The target is a DUF4148 domain-containing protein from Cyanophyceae.

Target sequence: MLKYFTFAAVGLSTLMLPMAAQAGELTQREIHQERRIAQGVKSGELNPQELRNLQRREASIAAQRFRFAHNGNGLQPWERRIVNQRLDNVSHSIYKDKHD

Starting nanobody: EVQLVESGGGLVQPGGSLRLSCAASGRTFSMYAMAWFRQAPGQEREFVAGIDSDGGSTLYADSVRGRFTNSRDNSKNTLYLQMNSLRAEDTAVYYCAAQAGVFLRFLGRASEYDYWGQGTLVTVSS

Predicted structure:
Amino acid sequence: MLKYFTFAAVGLSTLMLPMAAQAGELTQREIHQERRIAQGVKSGELNPQELRNLQRREASIAAQRFRFAHNGNGLQPWERRIVNQRLDNVSHSIYKDKHD
Amino acid sequence: EVQLVESGGGLVQPGGSLRLSCAASGRTFSMYAMAWFRQAPGQEREFVAGIDSDGGSTLYADSVRGRFTNSRDNSKNTLYLQMNSLRAEDTAVYYCAAQAGVFLRFLGRASEYDYWGQGTLVTVSS
């Protein structure tokens, strides 16, 4: 059982949150995905190549989020959408790698 | 299952240097983030240095930054801690630890480590 909870709100509710809470939401998604990856290693469902690919992609997403948050006007809605799309792609890859 | 065995501990004078090794066996070493922790008598275990699974990122406790260097050789399944400019305060049992697929944000948290060695004693005394 995961000890972390994913925020239930997606899309529309994200637009209603303060900017600081929205940045925290993305960080929480990253943490949850990192936990899923770690679980896949412990269970043997991920191999070293799958792990390396997922780690690199997660690190790249975190770096991009950080740059967006610090490149001027804070994390804009369109920048948040880019990060969320990349996180969605990684989430799918975690599932596929653990089940193929 | 990962099994960890530390070596290289001993007695050294203040200002001296010592190199610790941690030999890993079992499942693939390159899938684990690794760290050194230490525990002095009567104190809680504290984080010393951590390194991600491919060796690309390291994290150090403030008390050792600039004096200790953590490195790994995945081809030899070995983690190293080079300790320079040793002080009496560095006296402790040093433990090697491993955790699965870890990202930097968890590297310094002892509760995240599943596999631990038996420890090697480092004594810094004149």
């Amino acid at each position: 059982m995961l000890k972390y909870f994913t925020f239930a709100a997606v899309g529309l509710s994200t637009l209603m949150l303060p900017m600081a809470a929205q940045a925290g939401e993305l960080t929480q998604r990253e943490i949850h995905q990192e936990r899923r990856i770690a679980q896949g290693v412990k269970s043997g469902e991920l191999n070293p190549q799958e792990l390396r690919n997922l780690q690199r992609r997660e690190a790249s997403i975190a770096a991009q989020r950080f740059r967006f948050a610090h490149n001027g006007n804070g994390l804009q809605p369109w920048e948040r959408r880019i990060v969320n799309q990349r996180l969605d792609n990684v989430s799918h890859s975690i599932y596929k790698d653990k089940h193929d | 299952e990962v099994q960890l065995v530390e070596s290289g501990g001993g007695l050294v004078q203040p200002g001296g240097s010592l190199r610790l090794s941690c030999a890993a066996s079992g499942r693939t070493f390159s899938m684990y983030a690794m760290a050194w922790f230490r525990q002095a008598p009567g104190q809680e275990r504290e984080f010393v240095a951590g390194i991600d699974s491919d060796g690309g990122s390291t994290l150090y406790a403030d008390s050792v930054r600039g004096r200790f260097t953590n490195s790994r050789d995945n081809s030899k399944n070995t983690l190293y801690l080079q300790m320079n400019s040793l002080r009496a305060e560095d006296t402790a049992v040093y433990y090697c630890a491993a955790q699965a697929g870890v990202f930097l944000r968890f590297l310094g948290r002892a509760s995240e480590y599943d596999y631990w060695g038996q420890g090697t004693l480092v004594t810094v005394s004149s």

Every structure and every verdict on binding here comes from computation, not from experiment.

Q: The binder's Arg105, in CDR3, forms salt bridges with target Glu30 and Glu34 and rests against Ile31, but also sits near the target's positive Arg65. What does R105N do?

A: The mutant is expected to be a much weaker binder, so the starting design remains the baseline. No reliable binding pose emerges. Short, neutral asparagine cannot form the salt bridges, which probably matter more than any repulsion from Arg65.

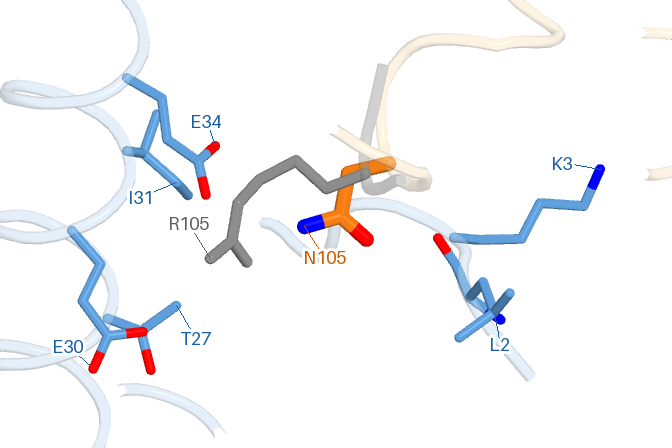
R105N near target Glu30, Ile31 and Glu34, with the old side chain in gray, the new one in orange and target residues in blue. Throughout, dashed lines are the polar contacts of just the one model drawn; the text counts only contacts that most of the models share.

Q: What if R105F puts an aromatic ring at that position, beside the target's Ile31 and its neighboring glutamates?

A: This is inferior by the score, and its placement is uncertain. The loss is smaller than with asparagine, perhaps because a ring can replace some of arginine's nonpolar contact, though none of its charge.

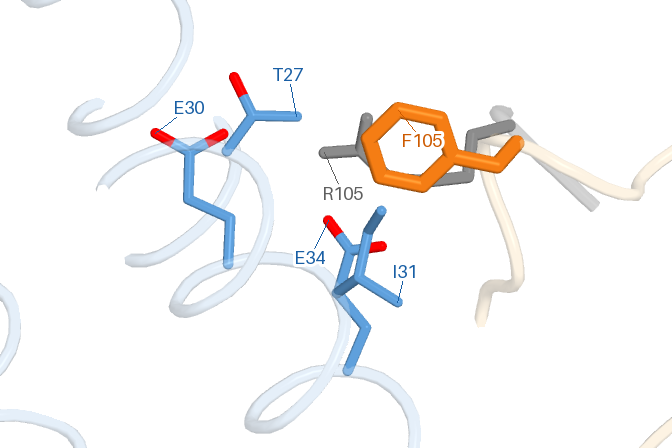
R105F overlaid on the baseline pose, near target Glu30, Ile31 and Glu34.

Q: Binder Phe103 nestles among target Glu34, Ile37, Gln55 and Glu58, while binder Glu112 pairs with target Arg35. How does F103Q/E112D fare?

A: A much weaker binder is expected, with no dependable pose. Glutamine gives up the ring's broad surface, and aspartate keeps the charge but shortens its reach. Either could be responsible.

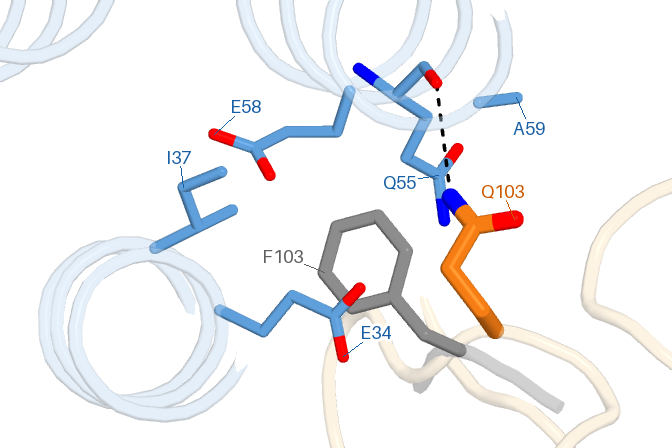
F103Q among target Glu34, Ile37, Gln55 and Glu58.

Q: In the binder, Ser30 grazes target Pro48, Ala100 sits against target Val41 and Lys42, and Arg109 lies near the like-charged target Arg35. What comes of S30I/A100I/R109Y?

A: By the score it is far inferior, and the complex is not clearly defined. Isoleucine may be too bulky for the space alanine fills, although the other replacements could also contribute.

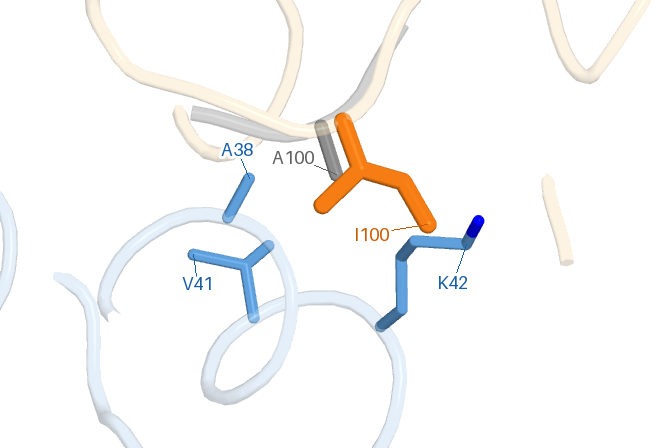
A100I overlaid on the baseline pose, beside target Ala38, Val41 and Lys42.

Q: Met31 in CDR1 covers target Val41, Asn47, Pro48 and Leu51. What happens when M31L/F103L puts leucine both there and in place of the ring beside target Ile37?

A: The mutant is expected to be a weaker binder, and its contacts cannot be trusted. Both positions stay hydrophobic, which suggests that shape or reach matters at one or both.

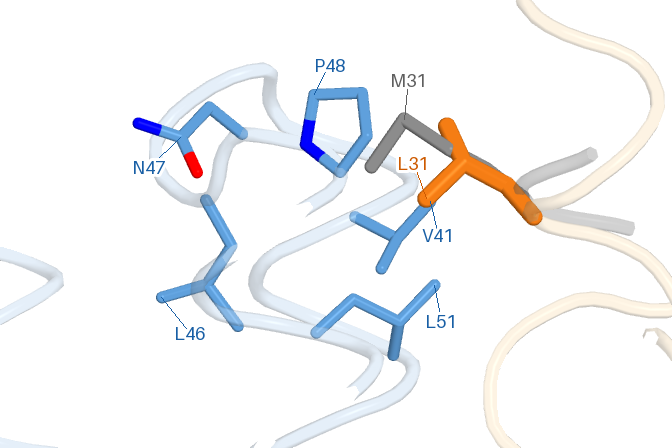
M31L beside target Val41, Asn47, Pro48 and Leu51.

Q: Binder Phe106 leans on target Glu34 and Arg35. How does F103Y/R105S/F106R do, changing it along with two other CDR3 residues that contact Glu34?

A: It is far inferior by the score and finds no convincing pose. Losing the Arg105 salt bridges is a plausible cause, given the single replacements there, so this says little about tyrosine at 103.

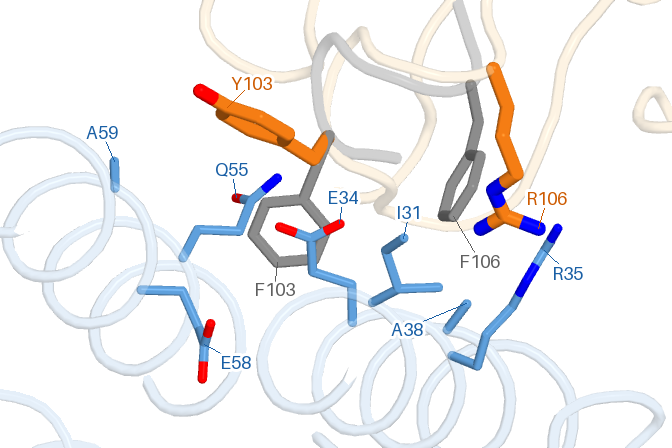
F103Y and F106R overlaid on the baseline pose, near target Glu34, Arg35, Gln55 and Glu58.

Q: Binder Gly101 lightly brushes target Ala38, Val41 and Leu51. What about G101S/R105S/F106R, which leaves Phe103 alone?

A: This too is expected to be a much weaker binder, without a settled pose. Keeping Phe103 is not enough, and an arginine at 106 apparently cannot stand in for the one at 105. The effect of serine at 101 cannot be separated out.

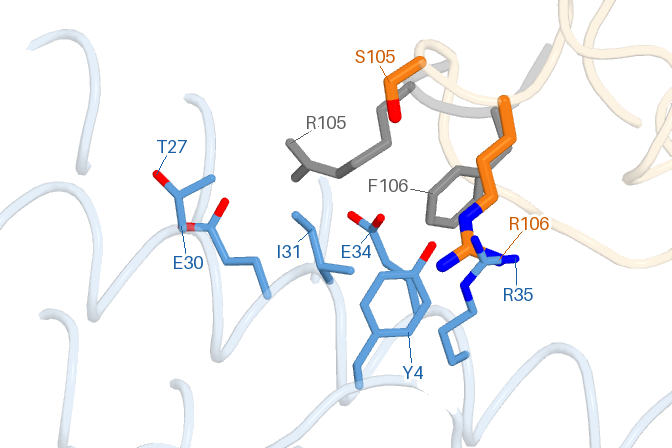
R105S and F106R overlaid on the baseline pose, near target Glu30, Ile31, Glu34 and Arg35.

Q: What does F106R do alone, replacing the ring that lies against target Glu34 and Arg35?

A: The result is inferior by the score. Arg106 only skims target Ile31 and Glu34. The likely cost is lost packing, and a positive charge may also be unwelcome near the target's Arg35.

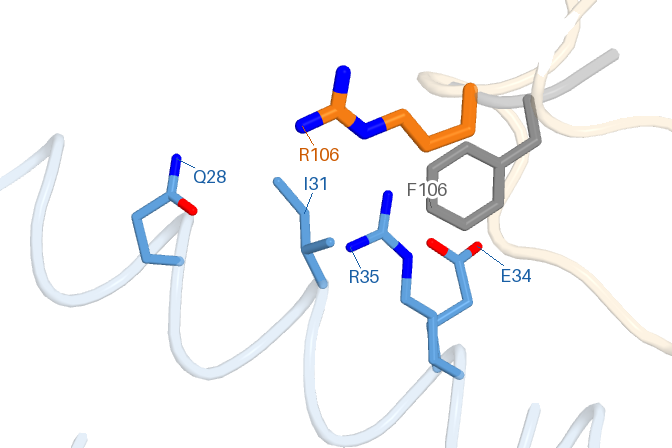
F106R with target Gln28, Ile31, Glu34 and Arg35.

Q: Binder Thr28 just reaches target Pro48. How does T28A/F106H turn out, trimming it and putting a smaller, polar ring beside target Glu34 and Arg35?

A: A weaker binder is expected. His106 makes a hydrogen bond to target Glu34, Ala28 has no consistent contact, and the pose shifts, with binder Arg109 no longer near target Arg35. The new bond and reduced repulsion seem not to repay the lost contacts.

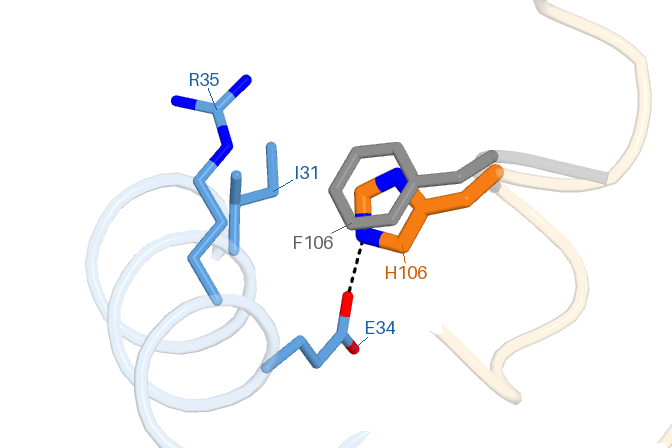
F106H beside target Ile31, Glu34 and Arg35.

Q: Binder Asp114 forms a salt bridge with target Lys42. What follows from F103I/D114Y, which also replaces the ring between target Ile37 and Gln55?

A: The mutant is far inferior by the score and cannot be placed reliably. Tyrosine lacks the charge to pair with lysine, and branched isoleucine may fit poorly where a flat ring sat. Their shares of the loss are unknown.

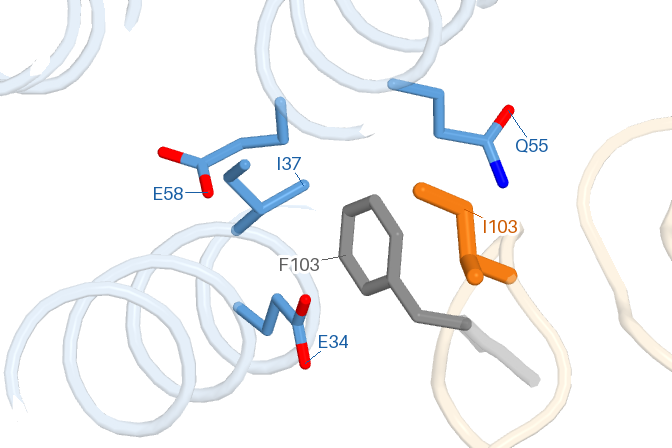
F103I overlaid on the baseline pose, among target Glu34, Ile37, Gln55 and Glu58.

Q: Binder Phe103 touches target Glu34 and Glu58, and binder Arg105 pairs with target Glu30 and Glu34. What if F103R/R105V moves the positive charge from one position to the other?

A: It is expected to be a much weaker binder, with no credible pose. Nearby glutamates do not guarantee a good home for arginine, since their nonpolar stems may favor a ring. Removing Arg105 could also explain the drop by itself.

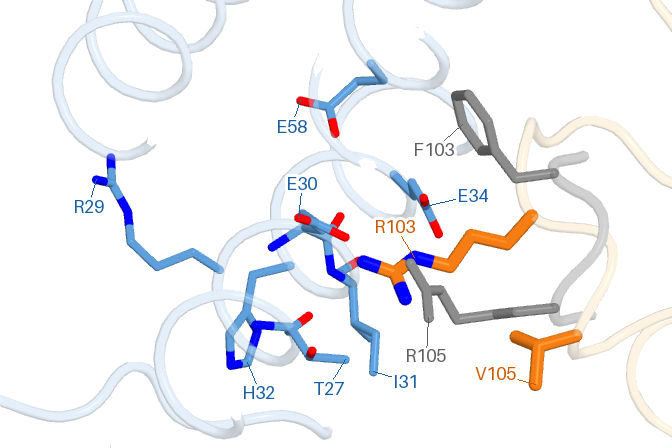
F103R and R105V overlaid on the baseline pose, near target Glu30, Ile31, Glu34 and Glu58.

Q: F106Y/D114H adds a hydroxyl to the ring beside target Arg35 and replaces the acidic partner of target Lys42. Where does it land?

A: It is far inferior by the score, and its geometry remains uncertain. Histidine cannot supply the negative charge that Lys42 probably favors, though the tyrosine may carry its own cost.

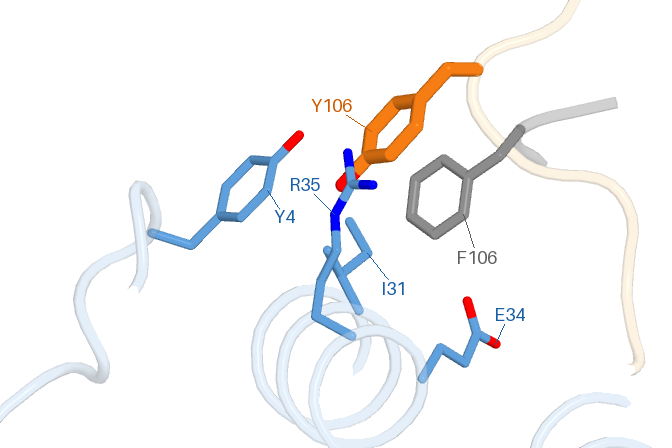
F106Y overlaid on the baseline pose, beside target Ile31, Glu34 and Arg35.

Q: M31L/F103K alters the methionine next to target Pro48 and puts lysine in place of the ring touching target Glu34 and Glu58. What is the effect?

A: A much weaker binder is expected, again without a trustworthy pose. The loss exceeds that of M31L/F103L, which differs only at 103. That position therefore seems to prefer a hydrophobic side chain to a positive one, despite the acids around it.

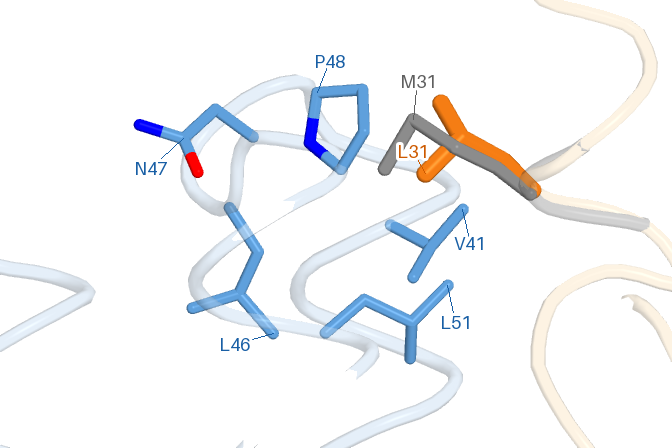
M31L overlaid on the baseline pose, near target Val41, Asn47, Pro48 and Leu51.

Q: How does F103L/R105F fare, with nonpolar replacements for both the ring at target Ile37 and the arginine bridging target Glu30 and Glu34?

A: By the score it is far inferior, and no clear pose appears. It falls further than R105F alone, suggesting that leucine does not fully substitute for phenylalanine at 103.

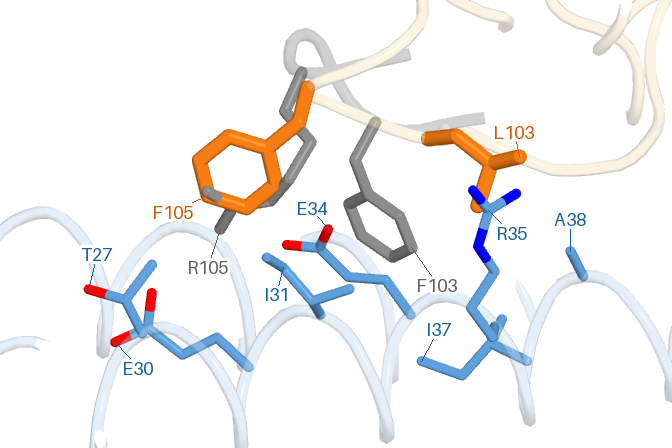
F103L and R105F overlaid on the baseline pose, near target Glu30, Ile31, Glu34 and Ile37.

Q: Ser53 in CDR2 makes a hydrogen bond to target Gln55, and binder Gly101 has only faint contact with target Ala38, Val41 and Leu51. What does S53N/G101V do?

A: This mutant is expected to be a stronger binder and becomes the baseline. Asn53 keeps the bond to Gln55, while Val101 settles against Ala38. Valine may fill room left by the target's small alanine, but neither replacement is tested alone.

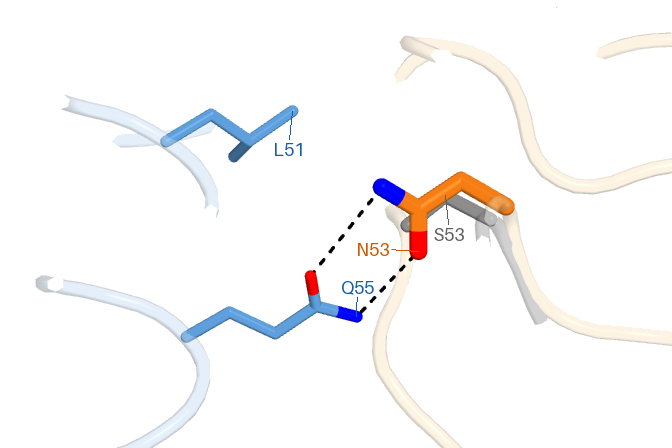
S53N beside target Leu51 and Gln55.

Q: In this baseline, binder Arg27 donates a hydrogen bond to the backbone of target Lys42, Val101 meets target Ala38, and Phe106 lies along target Ile31, Glu34 and Arg35. What comes of R27Y/V101S/F106M?

A: It is superior by the score, and all three replacements carry forward. Tyr27 has no lasting contact, Ser101 only grazes Ala38, and Met106 rests on Arg35. Elsewhere, binder Val102 gains packing against target Leu51 but loses its backbone hydrogen bond to target Gln55, and binder Asp114 now presses against Lys42. The loop may sit better overall, but with the replaced residues touching less, the contacts do not clearly explain the gain.

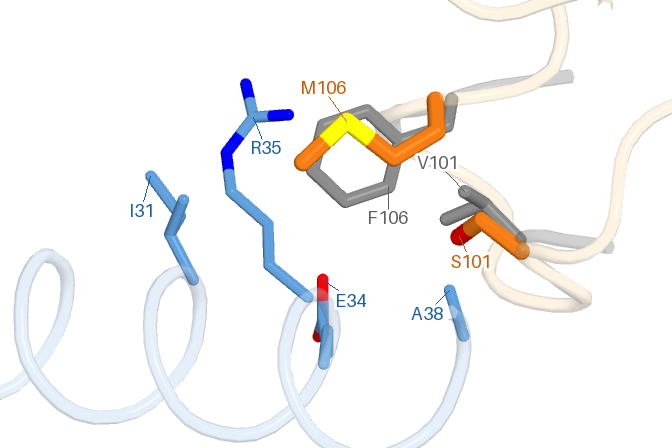
F106M and V101S with target Ile31, Glu34, Arg35 and Ala38.

Q: Binder Tyr32 rests on target Val41, Ser101 brushes target Ala38, and Asp114 both lies against target Lys42 and pairs with its charge. How does Y32L/S101T/D114E compare?

A: It is expected to be a weaker binder, so the baseline stays. Leu32 loses steady contact, Thr101 skims target Glu34 and Ala38, and Glu114 keeps the salt bridge without the packing. Binder Val102 regains its backbone bond to target Gln55, but the lost packing at 32 and 114 may outweigh that.

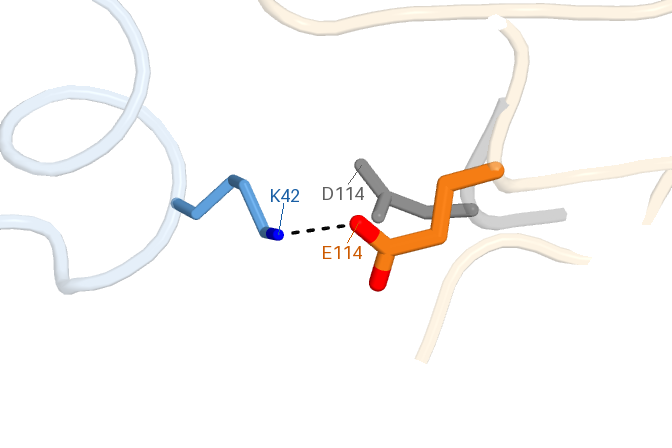
D114E beside target Lys42.

Q: Binder Asp52 makes glancing contact with target Gln55. What happens with Y32F/D52Y/D114S, which also changes the residues meeting target Val41 and Lys42?

A: The mutant is far inferior by the score, with no reliable pose. As in the other mutants lacking an acid at 114, the missing salt bridge is a suspect. Added bulk at 52 or the lost hydroxyl at 32 could matter too.

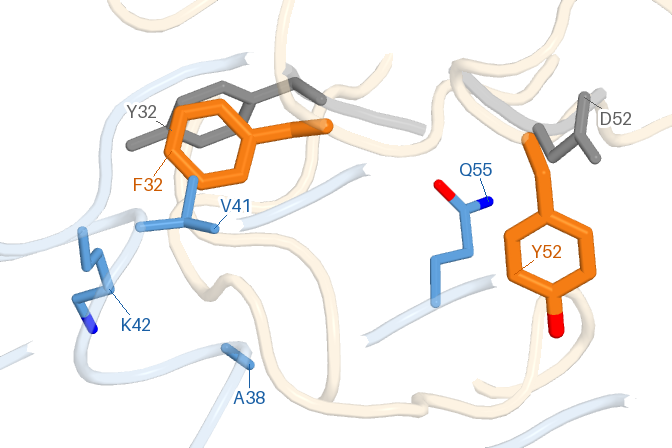
D52Y and Y32F overlaid on the baseline pose, near target Ala38, Val41, Lys42 and Gln55.

Q: What does D52L do alone, replacing that aspartate at the edge of target Gln55?

A: A stronger binder is expected, and it becomes the baseline. Leu52 still only brushes Gln55, while binder Val102 recovers its backbone hydrogen bond to that residue. Removing a charge without adding an aromatic ring's bulk may help the neighboring loop settle, though leucine's own contacts do not explain the gain.

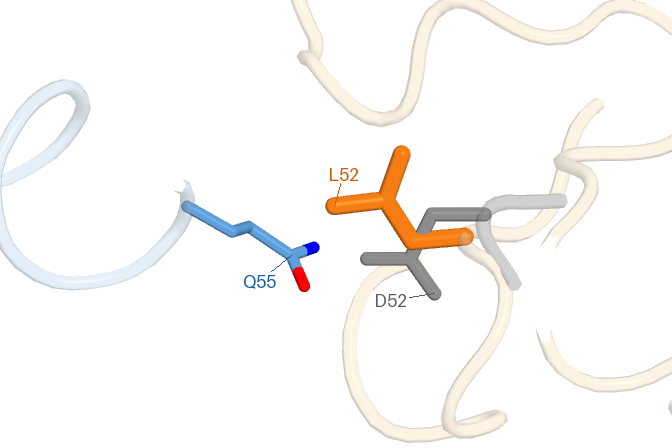
D52L beside target Gln55.

The best design overall carries R27Y/D52L/S53N/G101S/F106M. It is far superior to the starting nanobody by the score, and its interface is predicted with confidence.

Final sequence: EVQLVESGGGLVQPGGSLRLSCAASGYTFSMYAMAWFRQAPGQEREFVAGILNDGGSTLYADSVRGRFTNSRDNSKNTLYLQMNSLRAEDTAVYYCAAQASVFLRMLGRASEYDYWGQGTLVTVSS

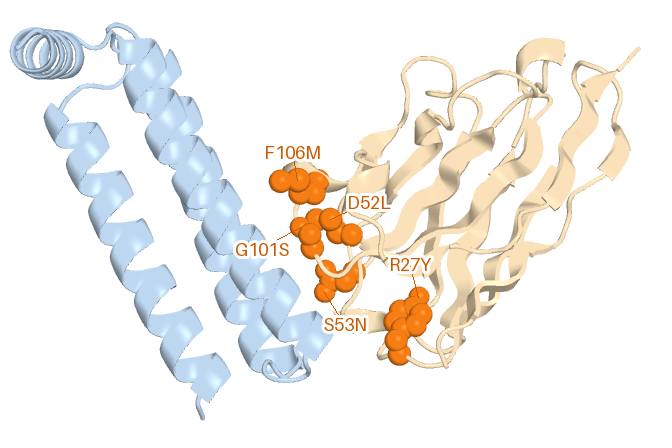
The final complex, with the target in pale blue, the binder in pale orange and side chains that differ from the start as orange spheres.

Against this largely helical site, the predictions favor a CDR3 that matches the target's charges: Arg105 for target Glu30 and Glu34, Glu112 for target Arg35, and Asp114 for target Lys42. The evidence is firmest for Arg105, since the two acids change only alongside other replacements.

They also favor well-shaped nonpolar contacts. Binder Phe103 lies between target Glu34, Ile37, Gln55 and Glu58, while binder Met31, Tyr32 and the small Ala100 surround target Val41. Binder Val102 rests on target Leu51, and its backbone joins Asn53 in hydrogen bonding to target Gln55.

The predicted gains come from changes around these anchors. Leucine at binder position 52 helps on its own, whereas Tyr27, Asn53, Ser101 and Met106 are supported only in combination. The predictions argue against removing Arg105 or putting a positive charge at 103 or 106 and, less directly, against giving up the ring at 103, enlarging Ala100 or losing the acid at 114.